An isoleucine on one of the target's helices anchors one end of the binding site, and a proline in a loop marks the other. The target is the sporulation initiation factor Spo0A C-terminal domain-containing protein from Dorea, and the binder is a 64-residue minibinder that meets it with two helices. Every structure and binding outcome here is a computer prediction, not a measurement.

Target sequence: MENATLQVLSKCNITPKYKGYTYLPVAVRLADQYMREPLCIMADIYPVIGQIYDESPRKVERAIRKVVEVGWQNNREYMVEIMGFGAKKCPGSAQFIDALVYYINWKMTHTSQQECRGILETQQ

Starting binder: NLTKKQKEKELDAVEKSAVAIKKEGDRVIASGNFASKEDKKETKEEFDRVYAELQHAYRKLRAA

In silico complex, binder last:
């Protein structure tokens, strides 16, 4: 999951110079863990990251939002793929984290597993 | 205000992120795809900085 998140950032030419670079893999992991509980990213994830990094939740959200905006500028087509159909403008930080959790869990991982399984099953 | 269970989840997320960032940093530096030697050095320093931040965050969170 964290490796997949960093691959997304790499495809968007996002480097550790952006503060949100290190926040995003943590946010994705926590959001995935909290999917089994009714939680709000603004109320629960950003304060938690803020406590981890000794930073205000507002600054955490802003740093992640900057990464999302840079990703939208650098590789819009890929960002649209992550968000799904109907994405016509840069998403919000919470909206993007939610979509990214889904994308990593189901589209990236399930596609890779299905491709490997198909190769083994239909080998010629 | 975090429960013991949530603290364990946070420690796990920080540890996994640190491992992933170290691996990604090593991969990027080994690739050699940099516009200049200065870019490579700056990139390595940035990865080292965020890794150190996560190590510090881990120790702080574990001690709390």
């Amino acid at each position: 999951m964290e490796n997949a998140t960093l691959q997304v950032l790499s495809k968007c030419n996002i480097t550790p110079k952006y503060k949100g670079y290190t926040y995003l893999p943590v946010a994705v992991r926590l959001a995935d863990q909290y999917m089994r509980e009714p939680l709000c990213i603004m109320a629960d994830i950003y304060p938690v990251i803020g406590q981890i990094y000794d930073e205000s939740p507002r600054k955490v959200e802003r740093a992640i939002r900057k990464v999302v905006e840079v990703g939208w500028q650098n590789n819009r087509e890929y960002m649209v793929e992550i968000m799904g159909f109907g994405a016509k403008k840069c998403p919000g930080s919470a909206q993007f984290i939610d979509a990214l959790v889904y994308y990593i869990n189901w589209k990236m991982t399930h596609t890779s597993q299905q491709e490997c399984r198909g190769i083994l099953e239909t080998q010629q | 205000n975090l429960t013991k269970k949530q603290k364990e989840k946070e420690l796990d997320a920080v540890e996994k992120s640190a491992v992933a960032i170290k691996k990604e940093g090593d991969r990027v530096i080994a690739s050699g795809n940099f516009a200049s030697k200065e870019d490579k050095k700056e990139t390595k320093e940035e990865f080292d900085r965020v890794y150190a931040e996560l190590q510090h965050a881990y120790r702080k969170l574990r001690a709390a």

Each mutant is built on the parent sequence, meaning the best binder so far, and is compared with it. All swaps are in the binder.

In the presence of I21→L and K60→A, predicted binding appears diminished. In the parent sequence, I21 on helix 1 rests against target L6, Y21 and T22, while K60 on helix 2 forms a salt bridge with target D54. The mutant cannot be placed reliably on the target, and the two effects cannot be separated. Both swaps are dropped.

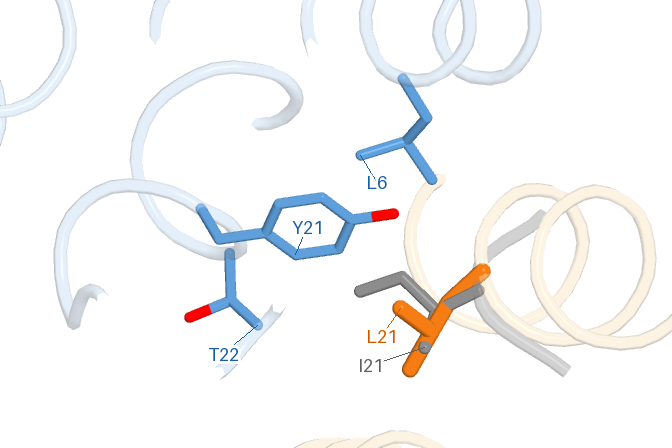
I21→L beside target L6, Y21 and T22, with the old side chain gray, the new one orange and target residues blue. Each close-up shows one of several predicted models, with close polar atoms joined by dashes; the description keeps to bonds found in a majority of the models.

Once F47→R and R49→K are in the sequence, affinity is expected to be lower. F47 on helix 2 lies against target P16 and Y21, whereas R49 has no stable partner at this stage. A charge may suit those two rings poorly, but the mutant's pose is too uncertain to confirm this. Neither swap is kept.

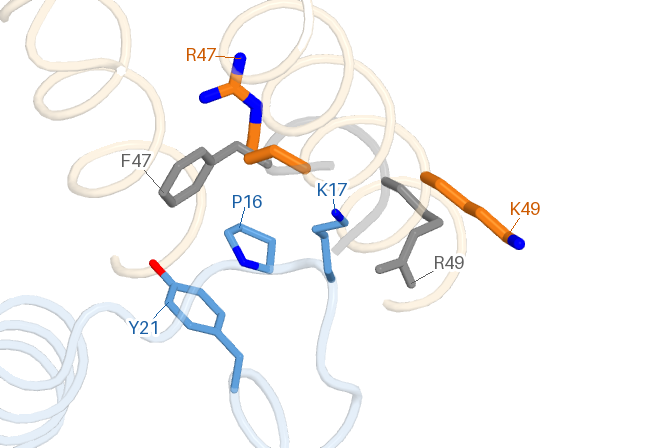
F47→R and R49→K near target P16, K17 and Y21.

Think of E46→K as a downgrade to predicted binding. E46 on helix 2 touches P16 and K17 in the target's loop. No dependable pose emerges for the mutant, though a long, positive side chain is plausibly a poor neighbor for a target lysine. The parent sequence stands.

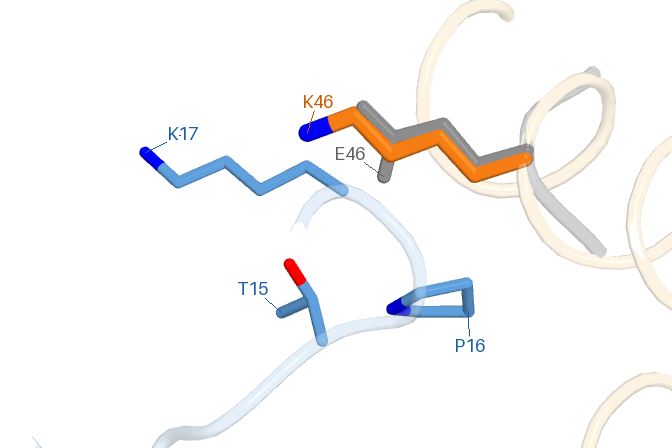
E46→K laid onto the parent sequence's pose, with target T15, P16 and K17.

Against the parent sequence, K23→E with F47→A computes as negative for binding. K23 only grazes target N3, while F47 covers target P16 and Y21. Losing the ring is a reasonable suspect, but with paired swaps and no trustworthy pose the cause stays open. Both are discarded.

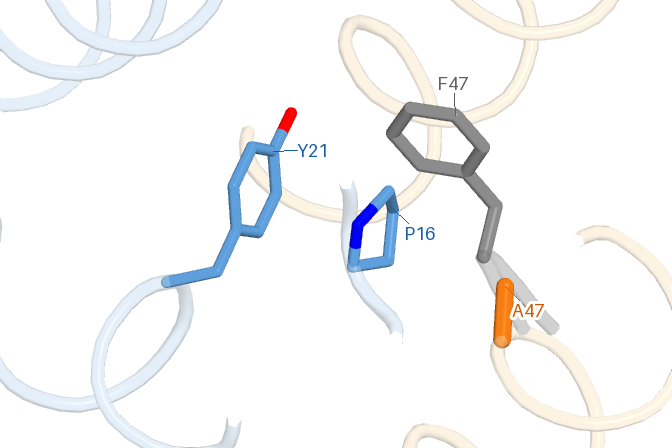
F47→A opposite target P16 and Y21.

With E46→W present, modelled binding appears weaker. A bulky, neutral ring replaces the glutamate beside target P16 and K17, and the mutant has no well-defined placement. Since lysine also does poorly here, this spot may disfavor large side chains. The swap is not carried forward.

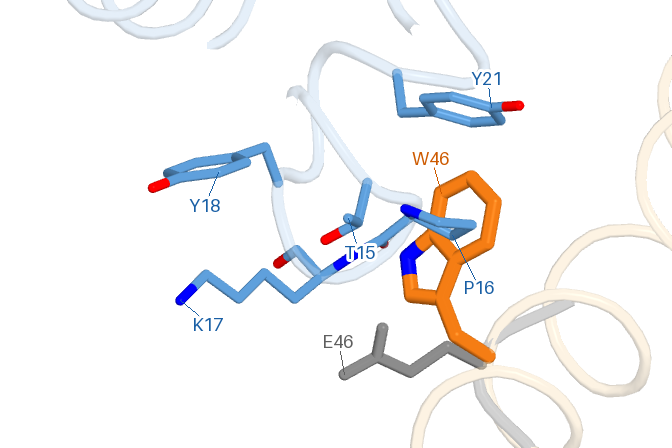
E46→W superimposed on the parent sequence's pose, among target T15, P16, K17, Y18 and Y21.

Once E10→W and F47→I are in place, predicted affinity is about unchanged. W10 on helix 1 keeps the glutamate's contacts with target V48 and I52 and adds Q51. Meanwhile, I47 leaves target Y21 and only brushes P16, and binder K9 loses its salt bridge to target E37. Gains and losses may cancel, and the parent sequence stays.

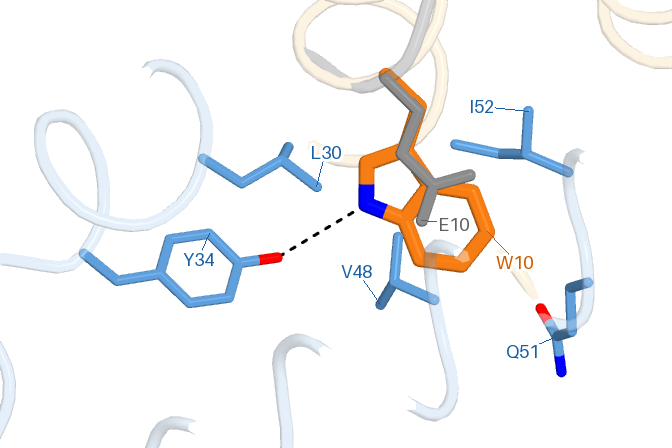
E10→W among target L30, Y34, V48, Q51 and I52.

Think of E10→Y with R27→T as an upgrade to computed binding. Y10 retains target V48 and I52 and also reaches L30, while T27 gives up a faint contact with target S10. An aromatic ring may suit that nonpolar patch better than a carboxylate, although neither swap is tested alone. Both enter the parent sequence.

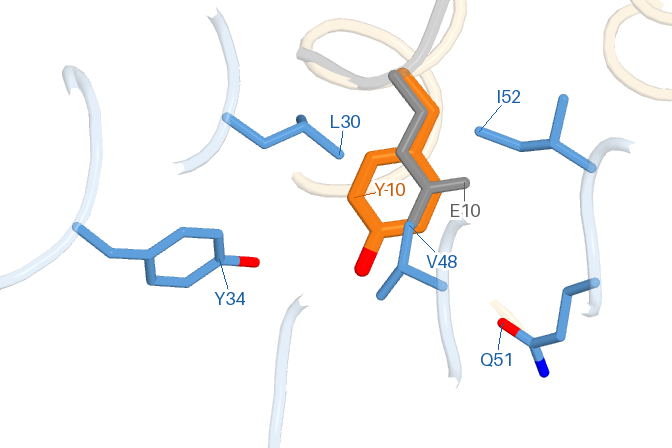
E10→Y with target L30, V48, I52 and their neighbors.

Compared with the parent sequence, E46→D comes out positive for predicted binding. Aspartate keeps the charge but is one carbon shorter, and here it touches target P16 without K17. Farther along helix 2, binder L61 gains contact with target I52. The shorter side chain may let the helix settle better, and the swap is kept.

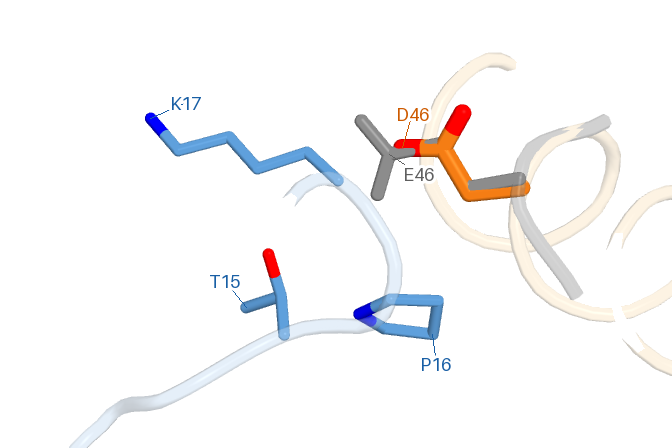
E46→D next to target T15, P16 and K17.

In the presence of S17→Y and F47→L, predicted binding appears sharply diminished. S17 on helix 1 hydrogen-bonds to the backbone of target V26. Y17 bonds instead to the backbone of target Y21 and presses on L6, T22, P25 and V26, while binder L47 holds target P16 but loses Y21. Binder A57 gains target Y53, but binder A13, I21 and E24 lose their links to target L30, T22 and Q7, respectively. The tyrosine may wedge helix 1 away, or the missing phenylalanine may be costly. Both swaps are rejected.

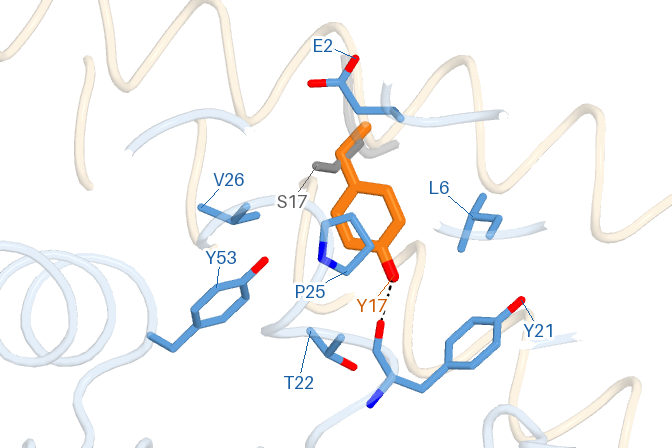
S17→Y surrounded by target L6, Y21, T22, P25 and V26.

Once Y10→A and L54→N are in the sequence, affinity is predicted to be higher. A10 touches only target I52, giving up L30 and V48, and N54 on helix 2 trades packing against target Y53 for a hydrogen bond to it. Binder L2 now reaches target V48 and Q51, and binder K9 pairs with target E37. Binder K16, S17 and I21 lose contacts with target R29, V26 and L6, respectively. The binder seems to reseat, perhaps because alanine leaves room for L2. Both swaps are carried forward.

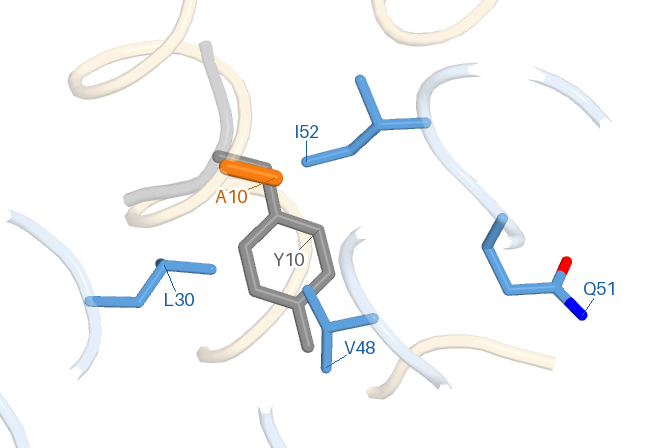
Y10→A facing target L30, V48, Q51 and I52.

Think of D46→S as a neutral swap for modelled binding. Serine touches target P16 just as aspartate does, and binder E53 picks up target Y53. This suggests that shortness matters more than negative charge at position 46. The parent sequence retains D46.

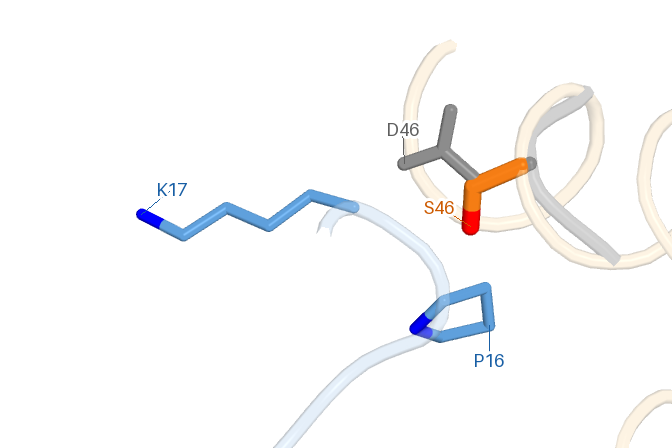
D46→S alongside target P16 and K17.

Computed against the parent sequence, K9→R is positive for binding. Both side chains lie against target Q33 and form a salt bridge with E37, so the contacts alone do not explain the gain. Arginine's broad, charged tip may pair with the carboxylate more favorably. R9 joins the parent sequence.

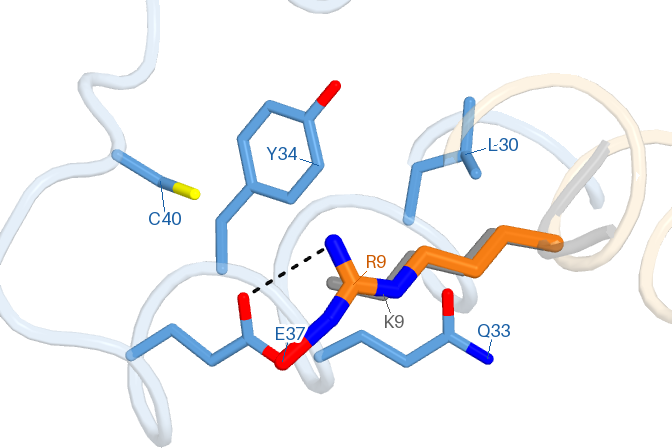
K9→R near target Q33, Y34 and E37.

With R49→I present, predicted binding appears reduced. In the current parent sequence, R49 on helix 2 hydrogen-bonds to the backbone of target P16. The isoleucine side chain cannot make that bond and finds no lasting contact, and binder K5 also loses its salt bridge to target E37. These polar losses probably account for the decline, and R49 stays.

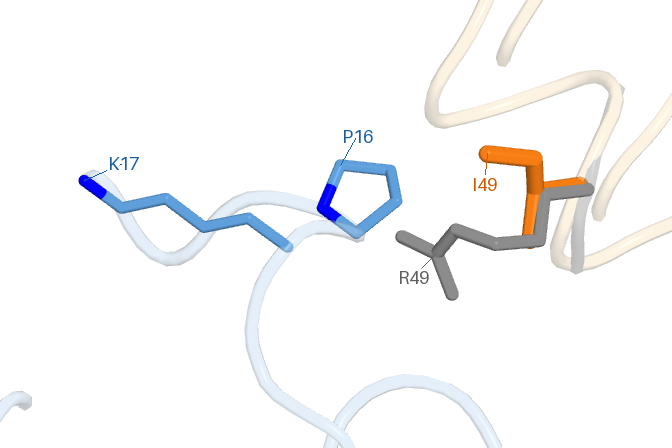
R49→I by target P16 and K17.

Once L61→Y is in the sequence, expected affinity is much lower. L61, near the end of helix 2, rests on target I52. Tyrosine keeps that contact and adds target Q51, which binder L2 then loses. The larger ring may crowd this end of the interface, though the contact changes are small for so large a drop. The swap is dropped.

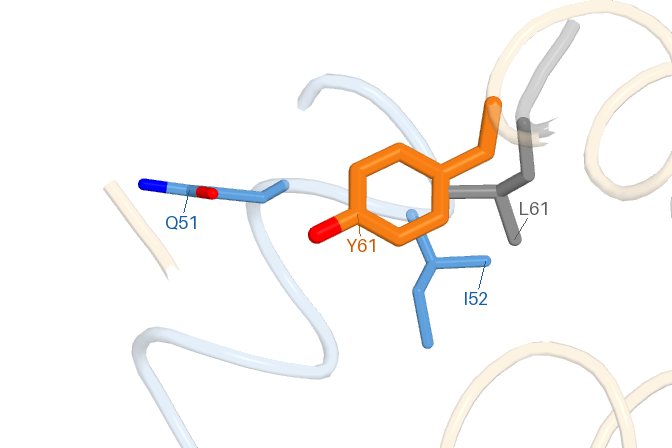
L61→Y against target Q51 and I52.

Think of K60→L as roughly neutral for predicted binding. The salt bridge to target D54 disappears and leucine finds no regular partner, while binder K16 regains target R29. The bridge may be worth little, as is common for solvent-exposed charge pairs. This also hints that I21→L is the costlier partner of K60→A in the first mutant. K60 remains.

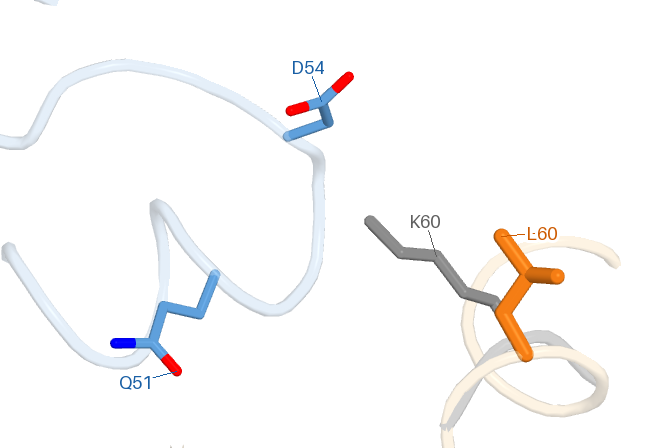
K60→L with target Q51 and D54.

Set against the parent sequence, R9→L with V14→R computes as strongly negative for binding. L9 forfeits the salt bridge to target E37 and only skims L30, Q33 and Y34. R14 on helix 1 keeps valine's contact with target I52, bonds to its backbone and reaches Y53. Binder E24 moves its hydrogen bond from target Q7 to S10, and binder I21 regains target L6, but binder E53 and A57 lose target T22 and I52, respectively. The lost bridge and a long, charged residue in a nonpolar spot could both contribute. Neither swap is kept.

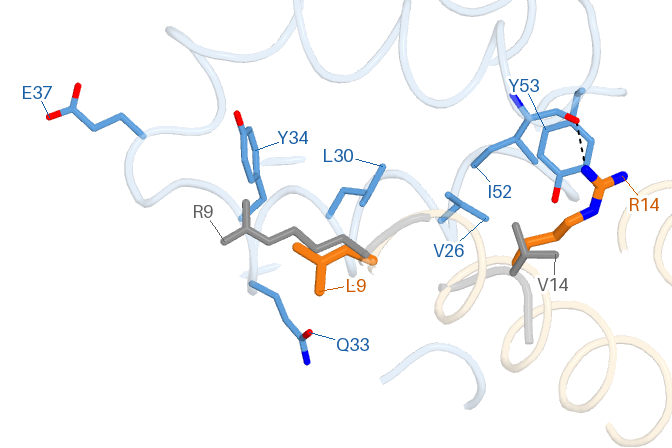
R9→L and V14→R with target L30, Q33, Y34, E37, I52 and Y53.

The best design overall is the mutant that adds K9→R. It differs from the start by K9→R, E10→A, R27→T, E46→D and L54→N, and its predicted binding is far better.

Final binder: NLTKKQKERALDAVEKSAVAIKKEGDTVIASGNFASKEDKKETKEDFDRVYAENQHAYRKLRAA

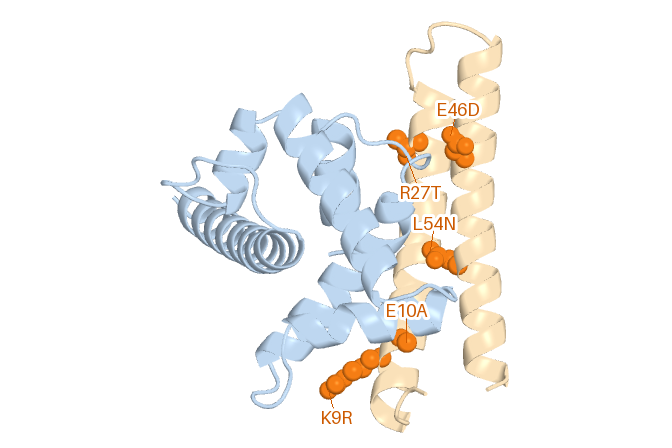
The whole final complex, with the target pale blue, the binder pale orange and side chains that differ from the start as orange spheres.

The predictions favor compact nonpolar side chains around target I52, supplied by binder A10, V14, A57 and L61, with L2 nearby. At target P16, they favor a short residue at binder position 46, either aspartate or serine, and an arginine at 49 that bonds to the backbone. Binder F47 and V50 cover the same proline, and the phenylalanine looks worth keeping, although it is never swapped alone. Arginine is preferred to lysine at position 9, opposite target E37. Binder N54 offers target Y53 a hydrogen bond but shares its credit with A10, and the charge at position 60 appears dispensable.

The predictions disfavor lysine or tryptophan at binder position 46, isoleucine at 49 and tyrosine at 61. Paired swaps also cast doubt on large side chains at 14 and 17, where extra local contacts come with losses elsewhere along the helices.